# Substitutions in a minibinder against TonB

The target is the energy transducer TonB from Bacteroidales.

Target sequence: MVITEKADADDAVTFIRTETAPNFPGGKDKLRAFINKNISFPATAYKDGVLNMDAVVQITIAKDGVVKDARIVKSSGKTLDAEALRMARMLPKFHPGLNGGVPAESSYTLVFQYYVNQQQ

Starting minibinder: SNLDLDRLFKIGLKYLVKGPSMVVRAAREVAKEIKKKGINPTLEDLRELTRYFKEHAEKYGVYRSRVIHFAVQLQKFMGLDSDEAAEVIDEVYQ

Modelled complex:
């Protein structure tokens, strides 16, 4: 699982940047732990015991830190996209982005990369 | 059902607590025990086992993604139809 902040204006995706970026309380390790504890791959997403997820979700972090929007930027198929969106919407409050020390709405990018196979 | 759910849970849990790399081994050992008892497992057996693991595994730190993966591997060793089995597993988590 990989979780990064990424902005790419050339994809015609509105990405709201702030002087200080939003971040998950306790940092990316805590975000990764939260997602790993709560993510639920439906059994129908497995093919021959293998699951390969590579999805990107952009969320909007409100000035109070609440995750208010989630949208798929890179699809991993309907079933896994639904799970990525469920996870994004389940996230607790972030530390919001700041402009001049003042909380402001901002964007954050979640990258879901999972590979599950039939290894021993 | 004819399954000893608690015994099978303990056999699978022994491996599942060690981490995600042990899921296939856990599934193989549970299916092996079912076979030793001469049981021809069914989709309903899979449902009952999946529900039992769902209800009891979290207190040992084995969360739903690992339980679902285990059930997906278990149904393969049980010789069940993969499409029907996946639907049964997902129904447990509805």
């Amino acid at each position: 699982m990989v979780i990064t902040e990424k902005a790419d204006a050339d994809d015609a995706v509105t990405f709201i940047r702030t002087e200080t970026a939003p971040n998950f309380p306790g940092g990316k390790d805590k975000l990764r732990a939260f997602i790993n504890k709560n993510i639920s791959f439906p059994a129908t997403a497995y093919k021959d015991g293998v699951l390969n997820m590579d999805a990107v979700v952009q969320i909007t972090i409100a000035k109070d830190g609440v995750v208010k929007d989630a949208r798929i930027v890179k699809s991993s198929g309907k079933t896994l996209d639904a799970e990525a969106l469920r996870m994004a919407r389940m996230l607790p409050k972030f530390h919001p982005g700041l402009n001049g020390g003042v909380p402001a709405e901002s964007s954050y990018t979640l990258v879901f990369q999972y590979y599950v196979n039939q290894q021993q | 059902s004819n399954l000893d759910l608690d015994r099978l849970f303990k056999i699978g849990l022994k491996y599942l607590v060690k981490g995600p790399s042990m899921v296939v081994r856990a599934a193989r050992e549970v299916a092996k025990e079912i076979k030793k008892k001469g049981i021809n497992p069914t989709l309903e057996d899979l449902r009952e086992l999946t529900r039992y693991f769902k209800e009891h595994a979290e207190k040992y730190g084995v969360y739903r993604s690992r339980v679902i993966h285990f059930a997906v591997q278990l149904q393969k060793f049980m010789g069940l139809d993969s499409d029907e089995a996946a639907e049964v597993i997902d129904e447990v988590y509805q």

Every structure and binding outcome here is a computed prediction, and none has been measured.

## Candidate 1

The binder's Tyr63 changes to Leu and its Arg64 to Asn. Tyr63, in a loop, rests against target Lys37, while Arg64, at the start of helix 4, hydrogen-bonds to target Ser40.

The model says these substitutions greatly weaken the interface, so the starting design remains the incumbent, the best so far. No reliable binding arrangement emerges. The shorter side chains may fail to reach their partners.

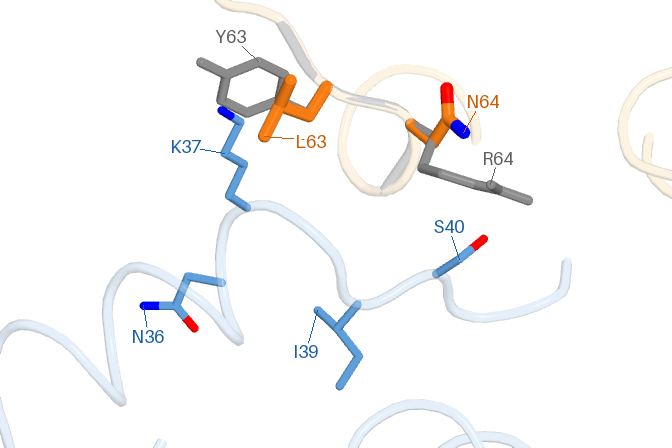
Tyr63 to Leu and Arg64 to Asn, overlaid on the incumbent's pose near target Lys37 and Ser40, with old side chains gray, new ones orange and target residues blue. Here and below, any dashes link polar atoms that lie close in one sampled model; the text follows the consensus of the predictions, so the two can differ.

## Candidate 2

Val72 to Ile in helix 4 accompanies Ile89 to Met in helix 5. Both original residues contact target Ala43, and Val72 also meets target Tyr46.

Against the incumbent, predicted binding is judged far worse, and the variant is dropped. Its placement is uncertain. Both replacements remain hydrophobic, suggesting that shape matters around target Ala43.

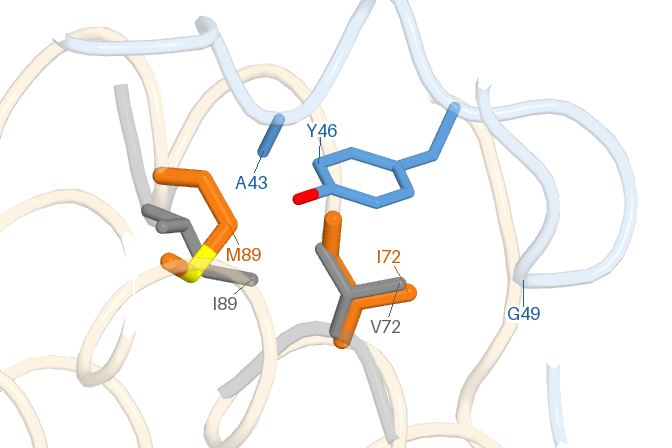
Val72 to Ile and Ile89 to Met, overlaid on the incumbent's pose near target Ala43 and Tyr46.

## Candidate 3

The substitutions are Ser65 to Ile, Ala86 to Glu and Glu87 to Lys. Ser65, in helix 4, touches target Phe41. In helix 5, Ala86 lies against target Ala43 and Thr44, and Glu87 grazes that threonine.

Predicted binding is about the same, and the incumbent stays. Ile65 adds packing with target Ile39 and Tyr114, Glu86 keeps alanine's partners, and Lys87 has none. Losses elsewhere, including binder Lys76's salt bridge to target Asp48, may offset the gain.

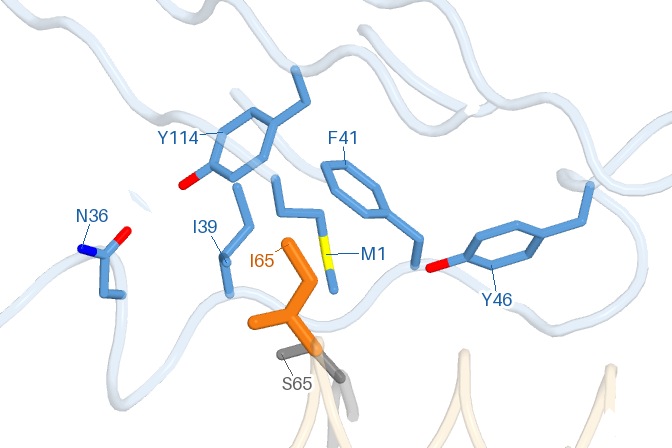
Ser65 to Ile beside target Ile39, Phe41 and Tyr114.

## Candidate 4

Val24 to Lys is paired with His69 to Tyr. Val24, in helix 2, contacts target Gln118 and Gln119; His69, in helix 4, sits against target Tyr46 and Val116.

Expected binding is lower, so neither is kept. The model cannot place the binder confidently. A new charge at 24 or a larger ring at 69 could disturb close packing.

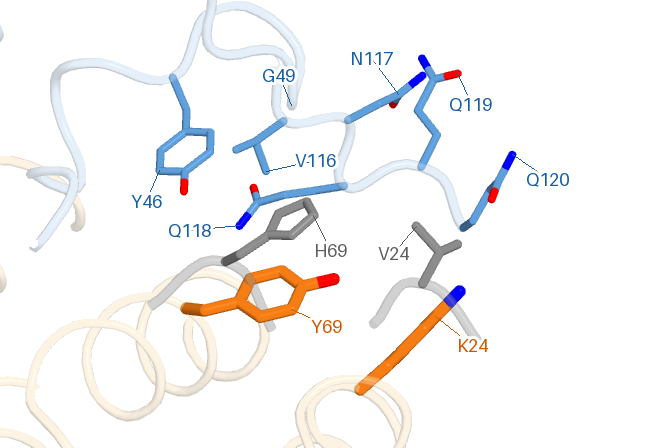
Val24 to Lys and His69 to Tyr near target Tyr46, Val116, Gln118 and Gln119.

## Candidate 5

This candidate combines Val24 to Ser, His69 to Val and Val72 to Ser. Between them, the original residues cover target Ala43, Tyr46, Val116, Gln118 and Gln119.

The model predicts a much weaker interface, and the incumbent stands. No convincing complex forms. All three side chains shrink, probably removing too much packing surface.

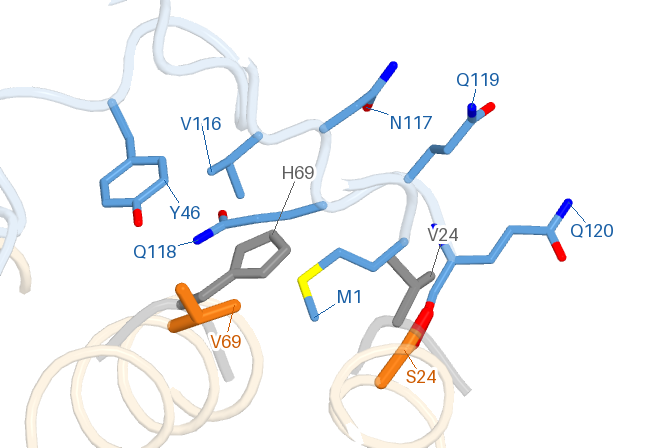
His69 to Val and Val24 to Ser near target Tyr46, Val116 and Gln118.

## Candidate 6

Gln73 to Lys comes with Ile89 to Pro. Gln73, in helix 4, hydrogen-bonds to the backbone of target Gly49, and Ile89 contacts target Ala43.

The variant's predicted binding is judged far worse, and it is discarded. Its position is unresolved. Proline lacks a backbone amide hydrogen and may disrupt helix 5, although losing glutamine's hydrogen bond could also matter.

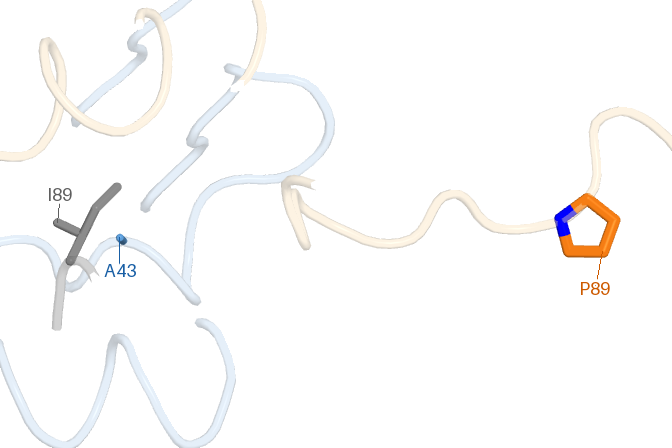
Ile89 to Pro, overlaid on the incumbent's pose beside target Ala43.

## Candidate 7

The substitutions are Ser21 to Gln, Ser65 to Ala and Lys76 to Arg. Ser21, in helix 2, brushes target Gln119 and Gln120, and Ser65 touches target Phe41. Lys76, in helix 4, forms a salt bridge with target Asp48 and hydrogen-bonds to target Gln118.

Predicted binding is much stronger, and this becomes the incumbent. Gln21 makes no lasting contact, while Ala65 packs against target Ile39 and Phe41. Arg76 lies along target Asp48 and Gly49, hydrogen-bonding to the aspartate's backbone. Alanine's nonpolar, helix-favoring character and arginine's broad guanidinium group may both help, but their contributions cannot be separated.

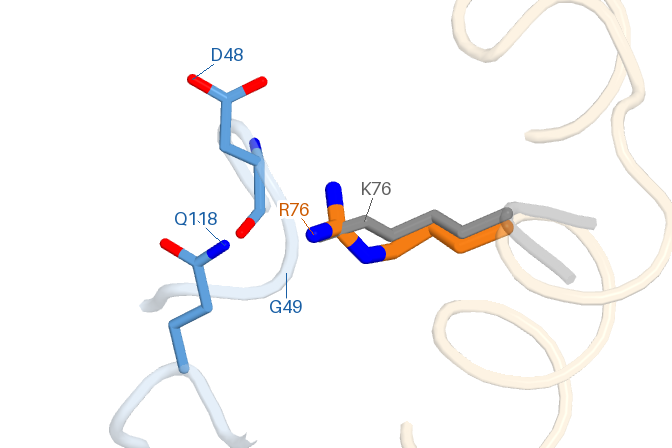
Lys76 to Arg beside target Asp48, Gly49 and Gln118.

## Candidate 8

Ala65 to Asn and Arg76 to Lys alter the residues contacting target Ile39 and Phe41, and target Asp48 and Gly49, respectively.

Expected binding is far lower, so the incumbent stays. Yet Asn65 hydrogen-bonds to the backbone of target Phe41, and Lys76 regains its salt bridge. These polar interactions may not repay the cost of shedding water and losing arginine's packing.

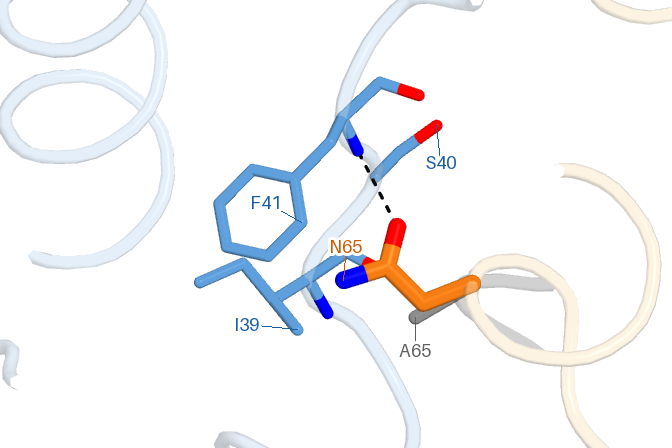
Ala65 to Asn beside target Ile39, Ser40 and Phe41.

## Candidate 9

Gly12 to Ala accompanies Arg64 to His. Gly12, in helix 1, has no regular target partner. Arg64 rests on target Ser40, close to the like charge of target Arg86.

The model says the pair strengthens the interface, and both are carried forward. His64 still contacts target Ser40, and Ala12 stays off the interface. The largely neutral histidine may relieve repulsion, while alanine may stabilize its helix.

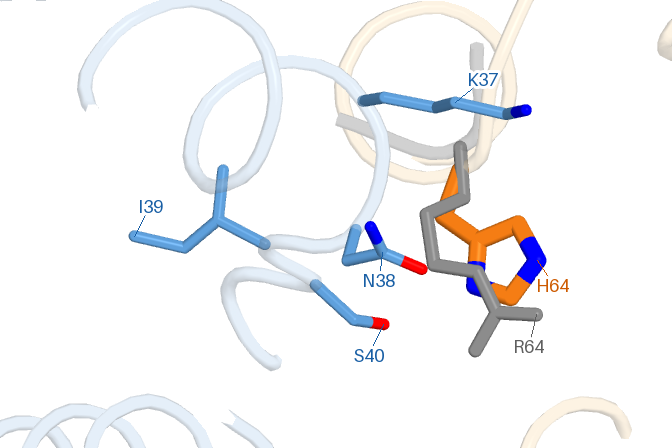
Arg64 to His near target Lys37 and Ser40.

## Candidate 10

Ala65 to Ser, Gln73 to Thr and Ile89 to Val replace residues that meet target Phe41, Gly49 and Ala43, respectively.

Predicted binding is judged far worse than the incumbent's, and all three are dropped. No dependable pose is found. Threonine may be too short for glutamine's hydrogen bond, and valine offers less packing than isoleucine.

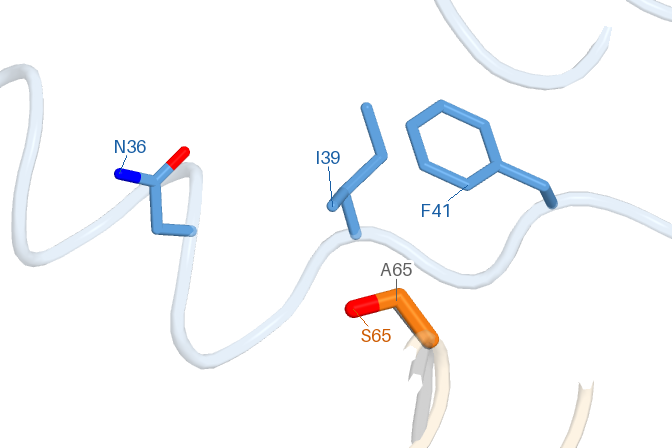
Ala65 to Ser, overlaid on the incumbent's pose near target Ile39 and Phe41.

## Candidate 11

Here the substitutions are Ala65 to Arg, Gln73 to Asn and Ala86 to Met. The alanines contact target Phe41, Ala43 and Thr44, and Gln73 bonds to target Gly49.

Predicted binding is much weaker, leaving the incumbent in place. The complex is poorly defined. Arginine may suit the hydrophobic patch badly, and asparagine shortens the reach from position 73.

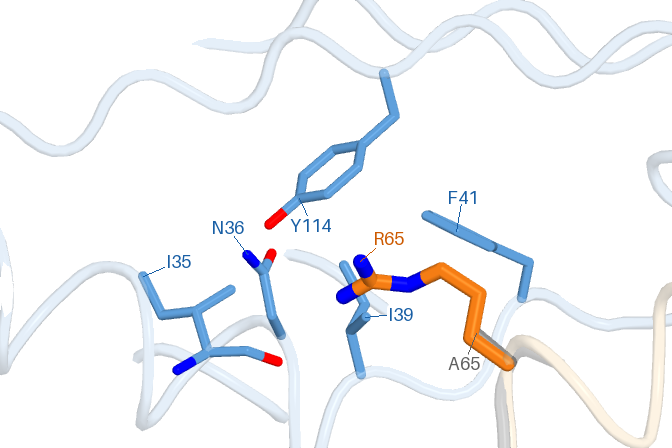
Ala65 to Arg, overlaid on the incumbent's pose near target Ile39, Phe41 and Tyr114.

## Candidate 12

His64 to Pro is combined with Phe77 to Lys, both in helix 4. His64 touches target Ser40; Phe77 has no consistent target contact.

Expected binding is higher, making this the incumbent. Pro64 keeps the contact with target Ser40, and Lys77 adds none, so these contacts do not explain the gain. Proline often suits a helix's first turn and may stiffen this one.

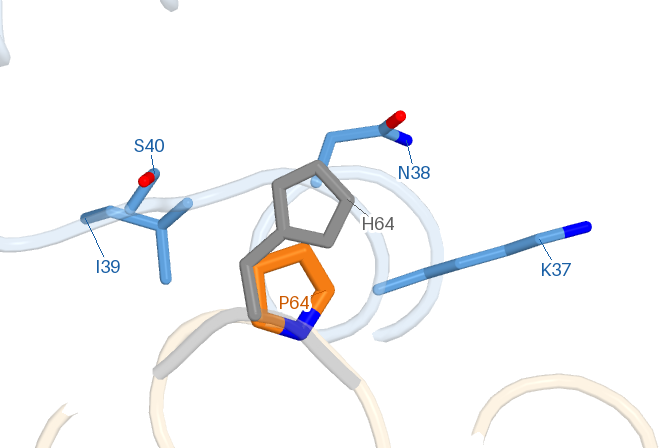
His64 to Pro near target Ile39 and Ser40.

## Candidate 13

Val23 to Tyr joins Ala65 to Val. Val23, in helix 2, makes no stable target contact. Ala65 packs against target Phe41 and now shares a backbone hydrogen bond with target Ile39.

The model predicts a greatly weakened interface, and neither is retained. The binder's placement is unreliable. Branching alone is an unconvincing explanation, since Ile65 was tolerated in an earlier background; the bulky Tyr23 might instead disturb the fold.

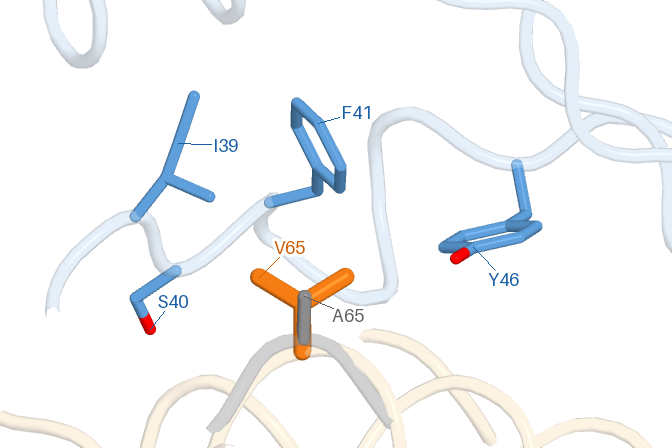
Ala65 to Val, overlaid on the incumbent's pose near target Ile39 and Phe41.

## Candidate 14

His69 to Tyr and Val72 to Phe change neighbors that both contact target Tyr46, along with target Val116 and Ala43, respectively.

The variant's predicted binding is judged far worse, and the incumbent holds. No clear binding mode appears. Two enlarged side chains probably crowd this surface.

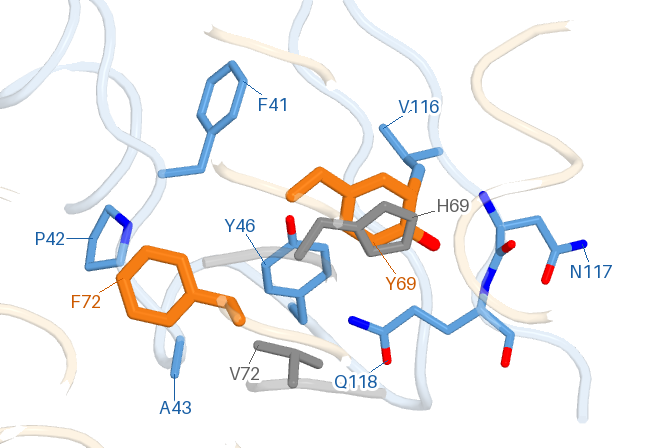
His69 to Tyr and Val72 to Phe near target Ala43, Tyr46 and Val116.

## Candidate 15

Ala65 to Asn is paired with Ile68 to Lys. Ala65 meets target Ile39 and Phe41, while Ile68, one turn along helix 4, contacts target Ser40 and Ala43.

Predicted binding is much weaker, so both are rejected. Each new residue hydrogen-bonds to the backbone of target Phe41, and Lys68 also bonds to target Ser40. Salt bridges appear at target Lys37 and Lys47, but binder Val24, Gln73 and Arg76 lose contacts. The binder seems to shift, sacrificing fit for polar interactions.

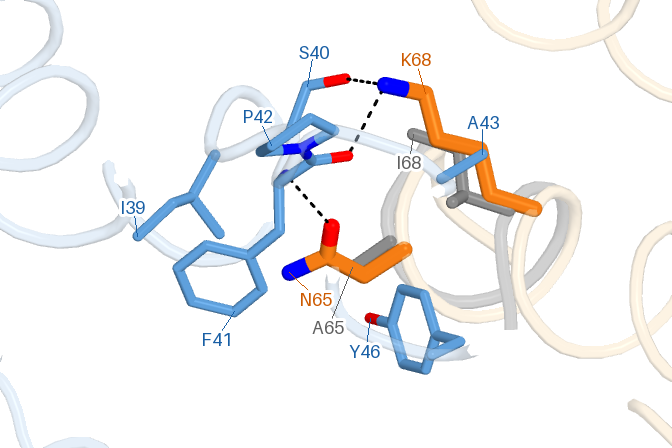
Ala65 to Asn and Ile68 to Lys near target Ile39, Ser40, Phe41 and Ala43.

## Candidate 16

The substitutions are Gln21 to Ser, Arg25 to Lys and Ile68 to Lys. The first two positions, in helix 2, lack persistent contacts; Ile68 touches target Ser40 and Ala43.

Expected binding is lower, and the incumbent remains. Ser21 grazes target Gln119, Lys25 has no partner, and Lys68 repeats its hydrogen bonds. Binder Asp90 loses its bond to the backbone of target Thr44. Replacing isoleucine's packing with a charge is the likeliest cause.

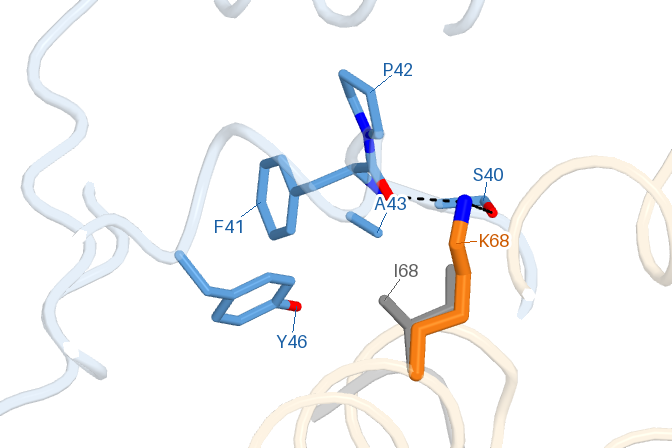
Ile68 to Lys beside target Ser40, Phe41 and Ala43.

## Candidate 17

Arg25 to Lys accompanies Glu87 to Gln. Neither original residue regularly touches the target.

The model says the interface is essentially unchanged, so the incumbent is retained. Lys25 remains unengaged, and Gln87 only brushes target Thr44. These peripheral positions apparently tolerate conservative changes.

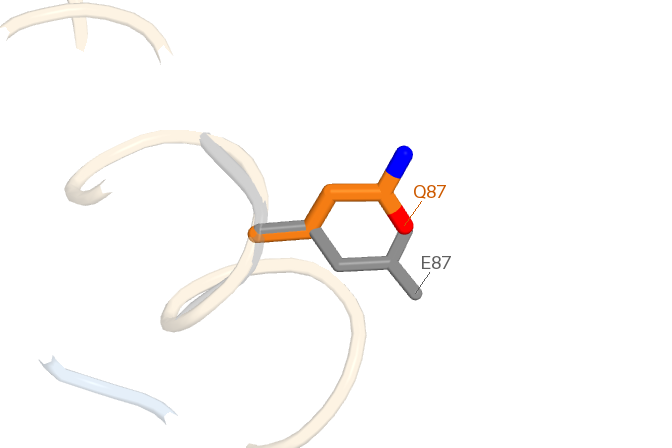
Glu87 to Gln, with no target residue close enough to draw.

## Candidate 18

This candidate carries Gln21 to Ser, Val24 to Ser and Tyr63 to Gln. Gln21 has no steady partner, Val24 contacts target Gln118 and Gln120, and Tyr63 rests against target Lys37.

Predicted binding is judged far worse, and the variant is set aside. Both serines approach target Gln119, and Gln63 hydrogen-bonds to the backbone of target Asn36. Binder Pro64, Ala65 and Ile68 lose packing, suggesting that the replaced side chains help seat helix 4.

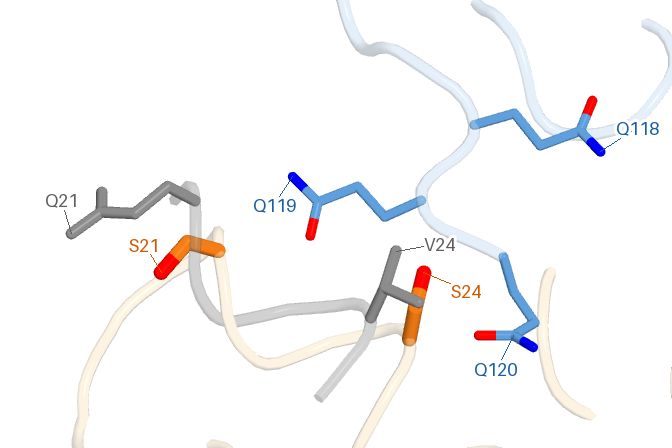
Val24 to Ser and Gln21 to Ser near target Gln118, Gln119 and Gln120.

## Candidate 19

Met22 to Gly, Ile68 to Lys and Arg76 to Lys are made together. Met22, in helix 2, has no lasting target contact. Ile68 meets target Ser40 and Ala43, and Arg76 engages target Asp48, Gly49 and Gln118.

Predicted binding is weaker, and none is kept. Gly22 stays off the interface, Lys68 again bonds to target Ser40 and Phe41, and Lys76 bonds to the backbone of target Lys47. Binder Gln73 and Asp90 lose hydrogen bonds, which new salt bridges elsewhere apparently cannot replace.

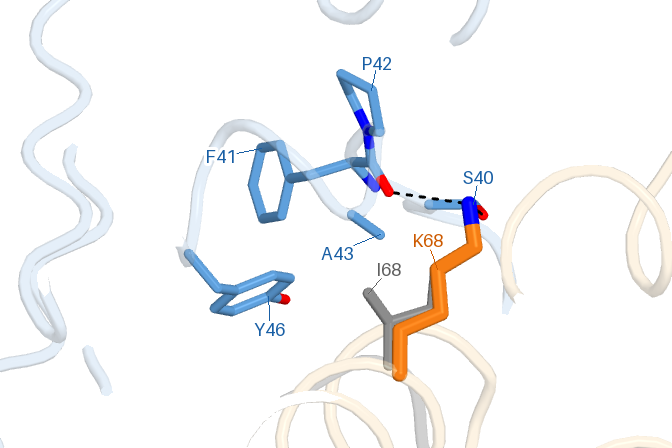
Ile68 to Lys near target Ser40, Phe41 and Ala43.

## The resulting design

Candidate 12 is the best overall, with a confidently modelled interface and far better predicted binding than the start. It carries Gly12 to Ala, Ser21 to Gln, Arg64 to Pro, Ser65 to Ala, Lys76 to Arg and Phe77 to Lys.

Final sequence: SNLDLDRLFKIALKYLVKGPQMVVRAAREVAKEIKKKGINPTLEDLRELTRYFKEHAEKYGVYPARVIHFAVQLQRKMGLDSDEAAEVIDEVYQ

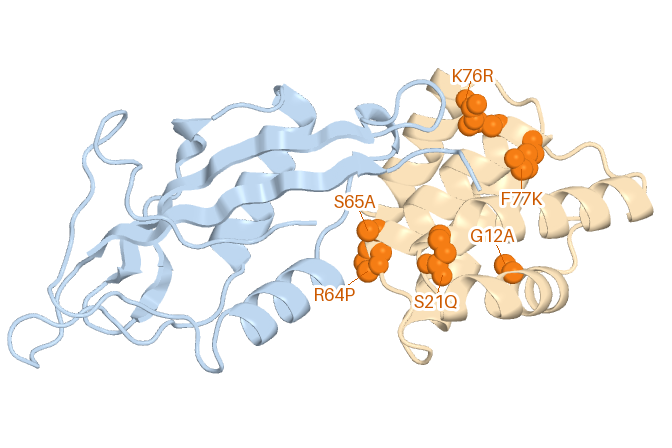
The final complex, with the target pale blue, the binder pale orange and side chains that differ from the start as orange spheres.

## What the target wants from a binder

The predictions favor close packing along target residues 39 to 49, chiefly from binder helices 4 and 5. Binder Ala65 suits target Phe41, while Ile68, Val72, Ala86 and Ile89 provide nonpolar surfaces around target Ala43. Binder His69 fits against target Tyr46 and Val116. At the edges, binder Tyr63 and Val24 pack against target Lys37 and Gln118, respectively.

The favored polar side chains often engage the target's backbone: binder Gln73 reaches target Gly49, and binder Asp90 bonds to target Ala43 and Thr44. Binder position 76 appears to prefer arginine's packing to lysine's salt bridge, and position 64 an uncharged residue such as proline.

The predictions discourage lysine at binder position 68, asparagine at 65, resizing 69 or 72, shortening 73 and proline within helix 5. Because every candidate combines substitutions, these preferences remain inferences. Throughout, added hydrogen bonds and salt bridges are not favored when they displace existing packing.